Sequence changes in a minibinder against a fungal cis-CaaD-like tautomerase

The target was a tautomerase cis-CaaD-like domain-containing protein from leotiomyceta.

Target sequence: MPLWLIFHPDGTFEDDASKAAFSADITKYYTRIGLPAFYVVVNFIKMSENTVWVGGEKPKKPFIRITIDHIAVNLPNDDKIYRKAADGLDAVMKPHIDDKGYRSEFHVNETERRLWKIDGLHAPPFGSEEEKTWARDNRASPWEKSSL

Starting binder sequence: SREELVAAQKKELEPKVKELKQAVKAGEVDPTDTPMIVADLAGEVMNKFGDDSQENHNELLIWQFKRVN

Co-folded model of the target and the binder:
């Protein structure tokens, strides 16, 4: 499950349109590689005044900090693969961060798939027919091992 | 053997990888999407073979990535 925690200061992502545009681009990134749209969860977390400090100082430009959890698929420990994947995530962010004149930092946590549930169900194996059903229906539904 | 299983899965993947490489060259697929795309293709093929090995998934992913990129 891609989970994006977007920590942003006052004056950024204030309107629903900017949140919707960024969330839609994030969702498209994952759906074009075959994941169900509803796997993608984006939280916009507005930071209170004076709560963002970088290098011991208040940022001079708005600073966006993003934590991404990838649960559905883990990548092998390979530098070129990691760098290429990070470039792909960076490209999704660019129109909403760099192009707005914001600074940013992100990182990805890869987590154990078996420690993951949606609506009380375990997700089906990556690439399985059951996952294709979830993608087509855009919702979780029971399958043989969903409650084990 | 594991080597025979992986070889069979690579054979199943070859036309998909060739198509992906062409799509990347044609600008239809962004090359920065390729790690996740080949991860998905590996999972799909491995499910058909009843294979749930992380080691095999890693090998198929790396193999595809190099051929596409």
């Amino acid at each position: 499950m891609p989970l994006w925690l977007i920590f942003h200061p006052d004056g950024t992502f204030e309107d629903d349109a900017s949140k919707a545009a960024f969330s839609a681009d994030i969702t498209k990134y994952y759906t074009r590689i075959g994941l169900p749209a509803f796997y993608v969860v984006v939280n916009f977390i507005k930071m209170s005044e004076n709560t963002v400090w970088v290098g011991g100082e208040k940022p001079k430009k708005p600073f966006i900090r993003i934590t991404i959890d990838h649960i559905a698929v883990n990548l092998p420990n390979d530098d070129k693969i990691y760098r290429k994947a990070a470039d792909g995530l960076d490209a999704v962010m660019k129109p909403h961060i760099d192009d707005k004149g914001y600074r940013s930092e992100f990182h990805v946590n890869e987590t154990e798939r078996r420690l993951w549930k949606i609506d009380g169900l375990h997700a089906p194996p990556f690439g399985s027919e059951e996952e294709k059903t979830w993608a087509r229906d855009n919702r979780a539904s029971p399958w043989e091992k969903s409650s084990l | 053997s594991r080597e025979e299983l992986v070889a069979a899965q690579k054979k199943e993947l070859e036309p998909k990888v060739k198509e992906l490489k062409q799509a990347v060259k044609a600008g239809e697929v962004d090359p920065t999407d390729t790690p996740m795309i080949v991860a998905d293709l590996a999972g799909e093929v491995m499910n058909k073979f009843g294979d749930d090995s992380q080691e095999n998934h890693n090998e198929l992913l790396i193999w595809q990535f190099k051929r596409v990129n």

All structures and effects described here came from comparing computer predictions of the complex, and none was measured.

The first variant carried F65->L in helix 3 of the binder, and by the model it was far less likely to bind than the starting design. The phenylalanine had rested against K80, I81 and K84 on a target helix, whereas with leucine the binder could not be placed reliably. Leucine is also hydrophobic, but it probably could not replace the broad, flat ring against the isoleucine and the lysines' hydrocarbon stems.

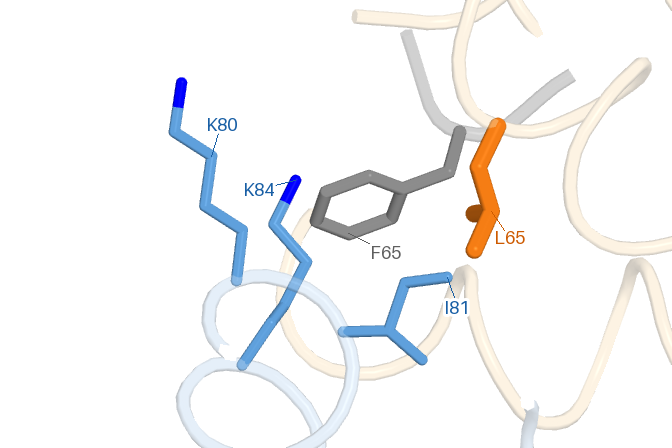
F65->L beside target K80, I81 and K84, with the old side chain in gray, the new one in orange and target residues in blue. Only one of the repeated predictions is pictured each time, with dashes for its possible hydrogen bonds; the text follows the consensus of the predictions, so the two can differ.

With F65->Y at the same position, the modelled interaction got weaker, so the starting design remained the current lead. Tyrosine kept the contacts with target I81 and K84 but lost K80, while binder T32 picked up a contact with K84. The added hydroxyl may have nudged the ring out of its preferred position.

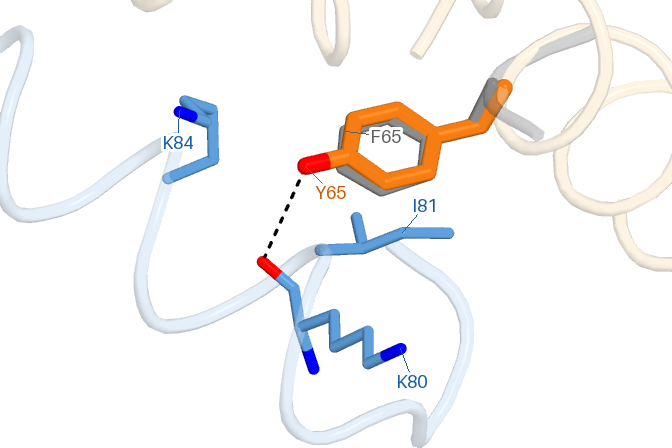
F65->Y with target residues K80, I81 and K84.

The mutation P31->D, in binder helix 2, was predicted to be advantageous. Proline had only grazed target K84, but aspartate formed a salt bridge with it, and the binder's terminal N69 also came to rest against that lysine. Placing a negative charge beside the positive one likely accounted for the gain. This variant became the current lead.

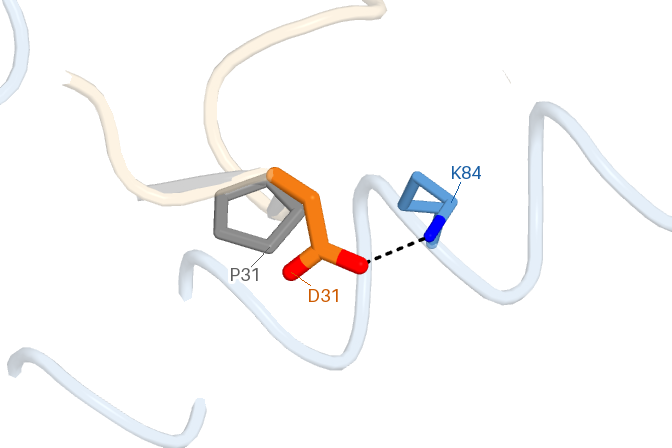
P31->D next to target K84.

In helix 3, N58->F left the modelled interaction about the same and was not kept. Asparagine had touched P76 in a target loop, and phenylalanine reached both P76 and its neighbour L75. The extra hydrophobic contact brought no evident benefit, for reasons the contacts did not reveal.

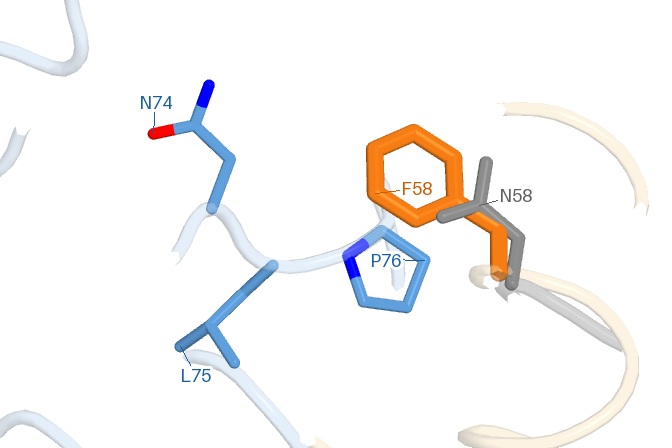
N58->F alongside target N74, L75 and P76.

For T32->G in helix 2, the predicted effect was negative. In the current lead, threonine sat against target K84, D87 and G88, while glycine merely brushed Y29, K84, A85 and G88. A new hydrogen bond from binder N69 to target K84 did not make up the difference. Removing the side chain probably cost packing, and glycine's flexibility may also have loosened the helix.

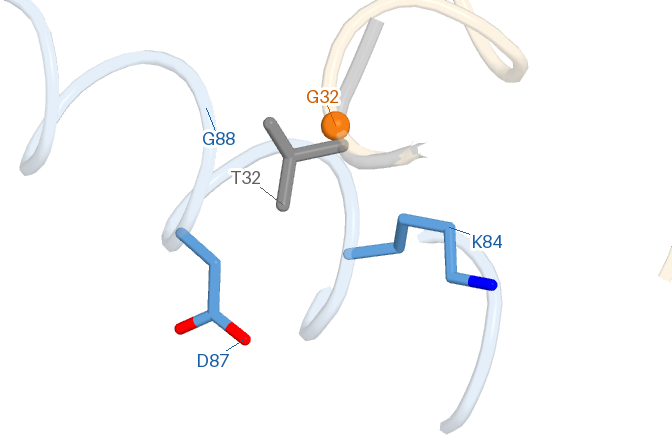
T32->G with target K84, D87 and G88.

Further along helix 2, E44->L was predicted to be severely damaging. Glutamate had formed a salt bridge with target K132, and the leucine variant gave no trustworthy complex to inspect. The mutation removed both charge and polarity, so the lost bridge could not be singled out as the cause. One plausible reading was that a branched, greasy side chain suited this polar spot poorly.

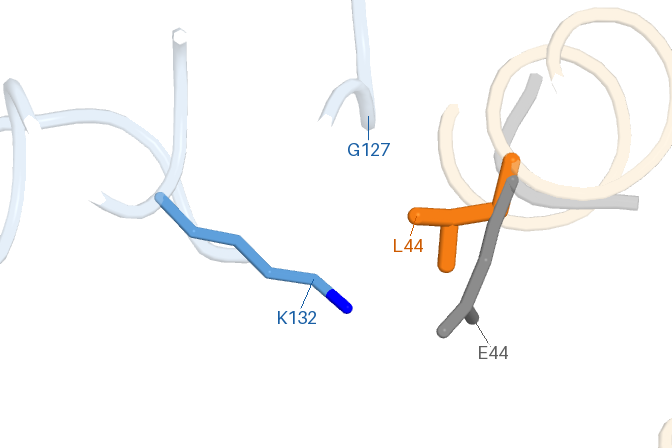
E44->L near target G127 and K132.

The variant with I62->W in helix 3 was much less likely to bind, by the model. Isoleucine had leaned on target P76, but with tryptophan the prediction no longer settled on a dependable arrangement. The bulky double ring may simply have needed more room than was available beside the target loop.

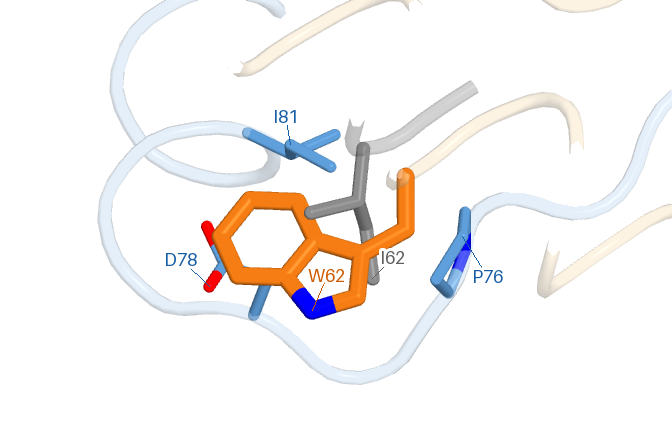
I62->W beside target P76, D78 and I81.

One residue earlier, L61->V made the modelled interaction stronger. Leucine had contacted target P76 and I81, whereas the shorter valine touched only P76. The contacts alone did not explain the gain, although a smaller side chain may have let helix 3 sit more comfortably against the target. V61 joined D31 in the current lead.

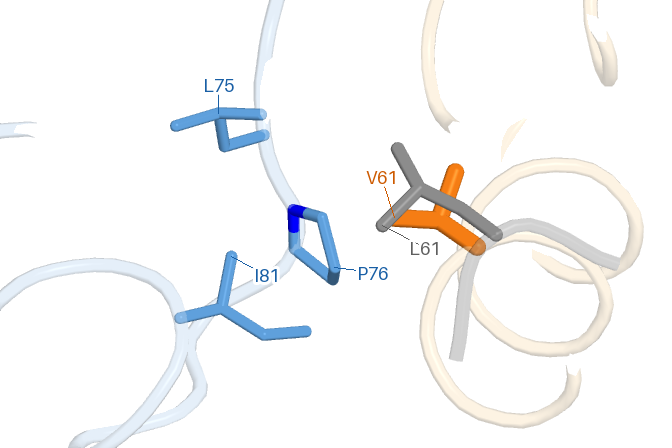
L61->V with target L75, P76 and I81.

G43->V, in helix 2, had a negative predicted effect relative to this new lead. Glycine had scarcely met target F126, and valine packed against it. Although that looked like a useful hydrophobic contact, the added bulk may have hindered the helix's close approach to the loop carrying F126. The binder kept its glycine.

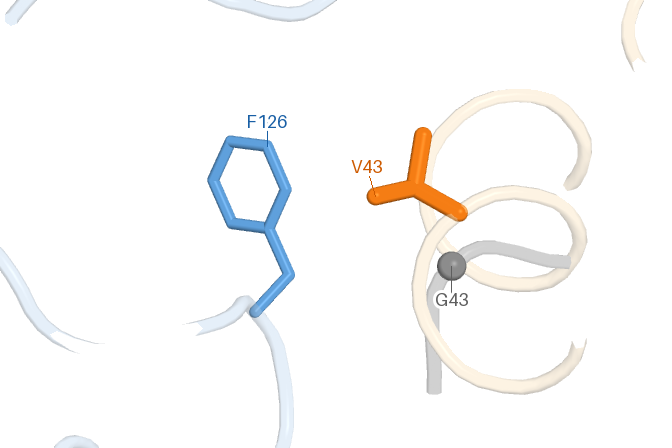
G43->V next to target F126.

The neighbouring mutation E44->Q was predicted to be tolerated, with essentially no change, and was not carried forward. Glutamine kept the contact with target G127 but gave up the salt bridge to K132, and binder N69 gained a hydrogen bond to target K84. Set beside the leucine result, this suggested that polarity or shape mattered more at position 44 than the charge itself.

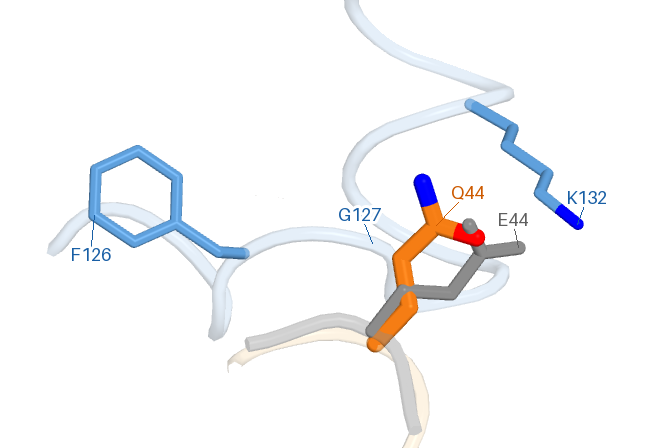
E44->Q among target F126, G127 and K132.

Back in helix 3, F65->W made the binder less likely to bind, by the model. Like tyrosine, tryptophan held on to target I81 and K84 but lost K80. Elsewhere, binder P35 gained a contact with target I81, and binder N69 lost its packing against K84. With leucine and both larger aromatics falling short, the site appeared to prefer the particular size and shape of phenylalanine.

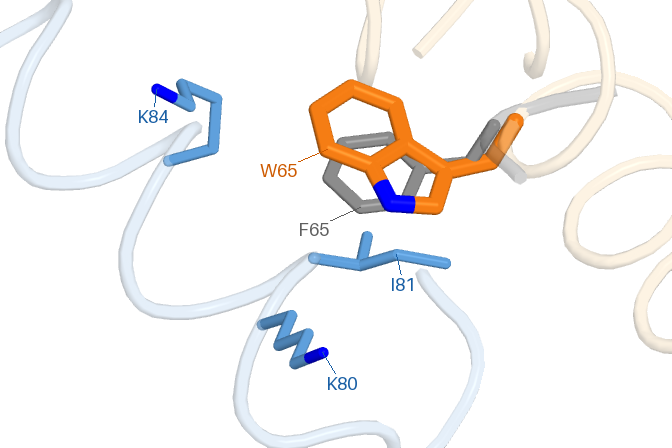
F65->W with target K80, I81 and K84.

When V61->Y was introduced in the same helix, the modelled interaction got much weaker. Valine had touched only target P76, while tyrosine spread across L75, P76 and I81. Binder M36 lost its contact with target L75, and binder N69 traded packing against K84 for a hydrogen bond. Across valine, leucine and tyrosine, the predictions worsened as the side chain grew, which pointed to crowding at this position.

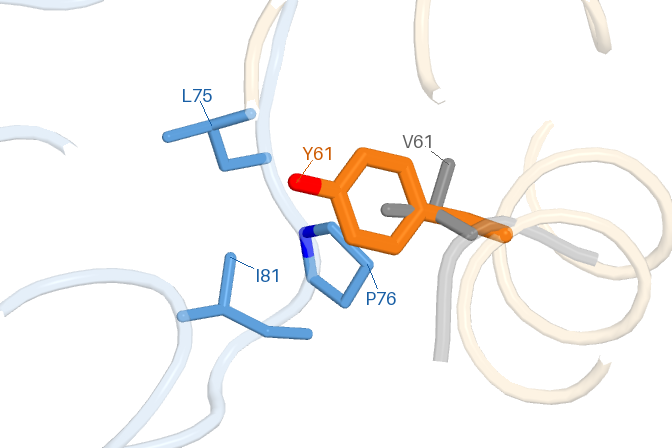
V61->Y beside target L75, P76 and I81.

D40->P, within helix 2, was predicted to be damaging. Aspartate had lain against target F126, uncomfortably close to the negative charge of E131. Proline removed that repulsion, kept F126 and added V73, and binder P35 gained a contact with target I81. However, proline lacks the backbone amide hydrogen that a helix uses for hydrogen bonding, so distortion of the helix probably outweighed those gains.

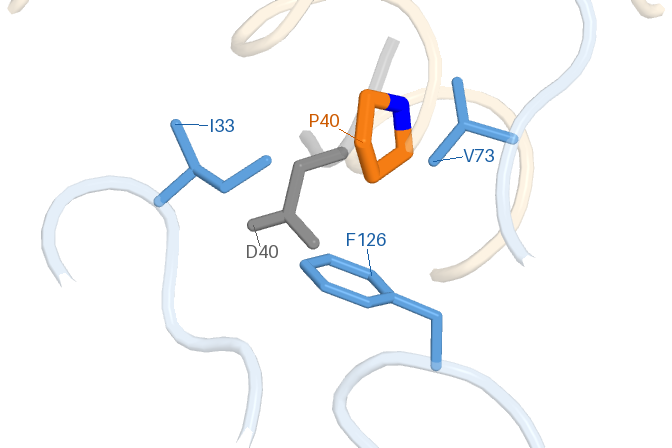
D40->P with target I33, V73 and F126.

Earlier in helix 2, P35->F had a strongly negative predicted effect and was not kept. Proline had nestled against target L75, K84 and A85, while the phenylalanine variant yielded no reliable model of the complex. A large aromatic ring probably could not fit into the space that the compact proline had occupied.

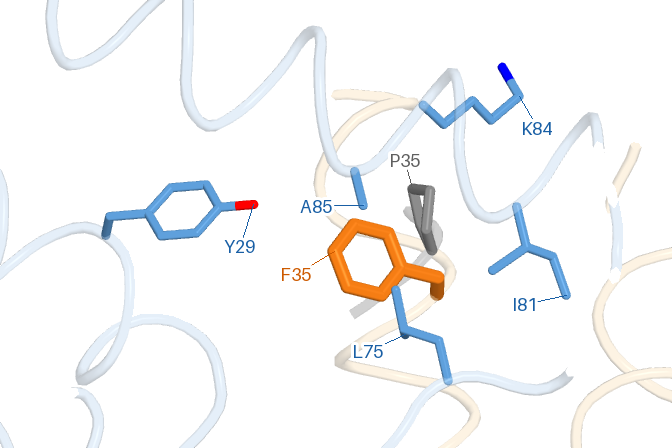
P35->F near target Y29, L75, I81, K84 and A85.

For D40->R in the same helix, the predicted effect was positive, and the variant became the current lead. Where aspartate had faced a like charge, arginine formed a salt bridge with target E131. It also donated hydrogen bonds to the backbone of target I33 and G34, and lay against G34, F126 and G127. Its positive charge and long reach likely worked together. Nearby, binder M36 exchanged target L75 for Y30 and binder E44 added packing against K132, while binder N69 switched from packing against target K84 to hydrogen bonding with it.

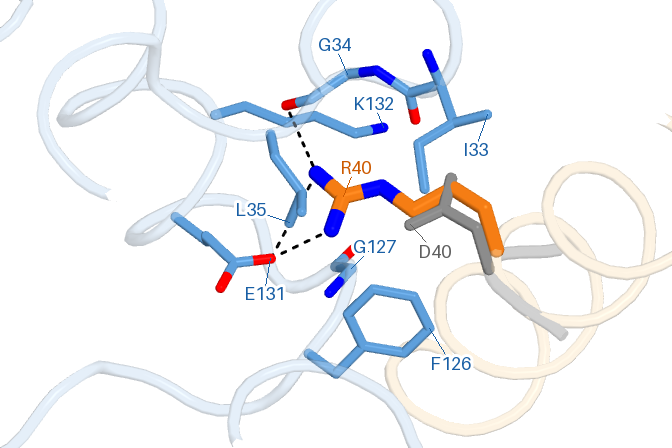
D40->R among target residues including I33, G34, F126, G127 and E131.

With I62->S in helix 3, the binder was about as likely to bind as the current lead, by the model, and isoleucine stayed. Serine made only glancing contact with target P76 and I81, in place of isoleucine's packing against P76. That packing therefore seemed to contribute little, and in light of the tryptophan result, the position appeared to accept a loss of bulk far more readily than a gain.

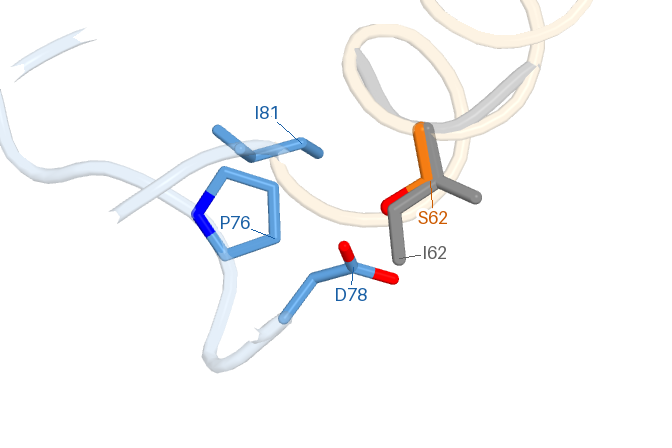
I62->S alongside target P76, D78 and I81.

The best design overall combined P31->D, L61->V and D40->R. By the model, it was far more likely to bind than the starting design, and its interface was predicted with confidence.

Final binder sequence: SREELVAAQKKELEPKVKELKQAVKAGEVDDTDTPMIVARLAGEVMNKFGDDSQENHNELVIWQFKRVN

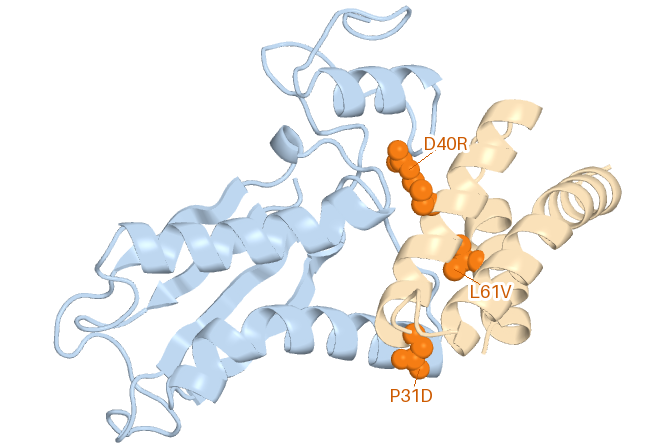
The whole final complex, with the target in pale blue, the binder in pale orange and the changed side chains D31, R40 and V61 as orange spheres.

Against this target, the predictions favored a binder whose helix 2 matched the charges facing it. That meant an acidic residue at position 31 for target K84, and a long, positive arginine at 40 that could reach both target E131 and the backbone of I33 and G34. At 44, beside target K132, either glutamate or glutamine served, suggesting that a polar side chain was enough. The same helix did best with threonine at 32, a compact proline at 35 and glycine at 43. Binder D33 paired with target R32, M36 covered a hydrophobic patch of Y30, I33 and V73, and N47 hydrogen bonded to the backbone of F126, though none of these three binder residues was varied.

On helix 3, the predictions favored phenylalanine at 65 against target K80, I81 and K84, and a small hydrophobic residue at 61 against P76. They disfavored large aromatics at 35, 61 and 62, leucine at 44, valine at 43, glycine at 32, proline at 40 and every replacement tried for F65. Overall, complementary charge and well-fitted side chains appeared to count for more in the modelled interaction than extra hydrophobic contact did.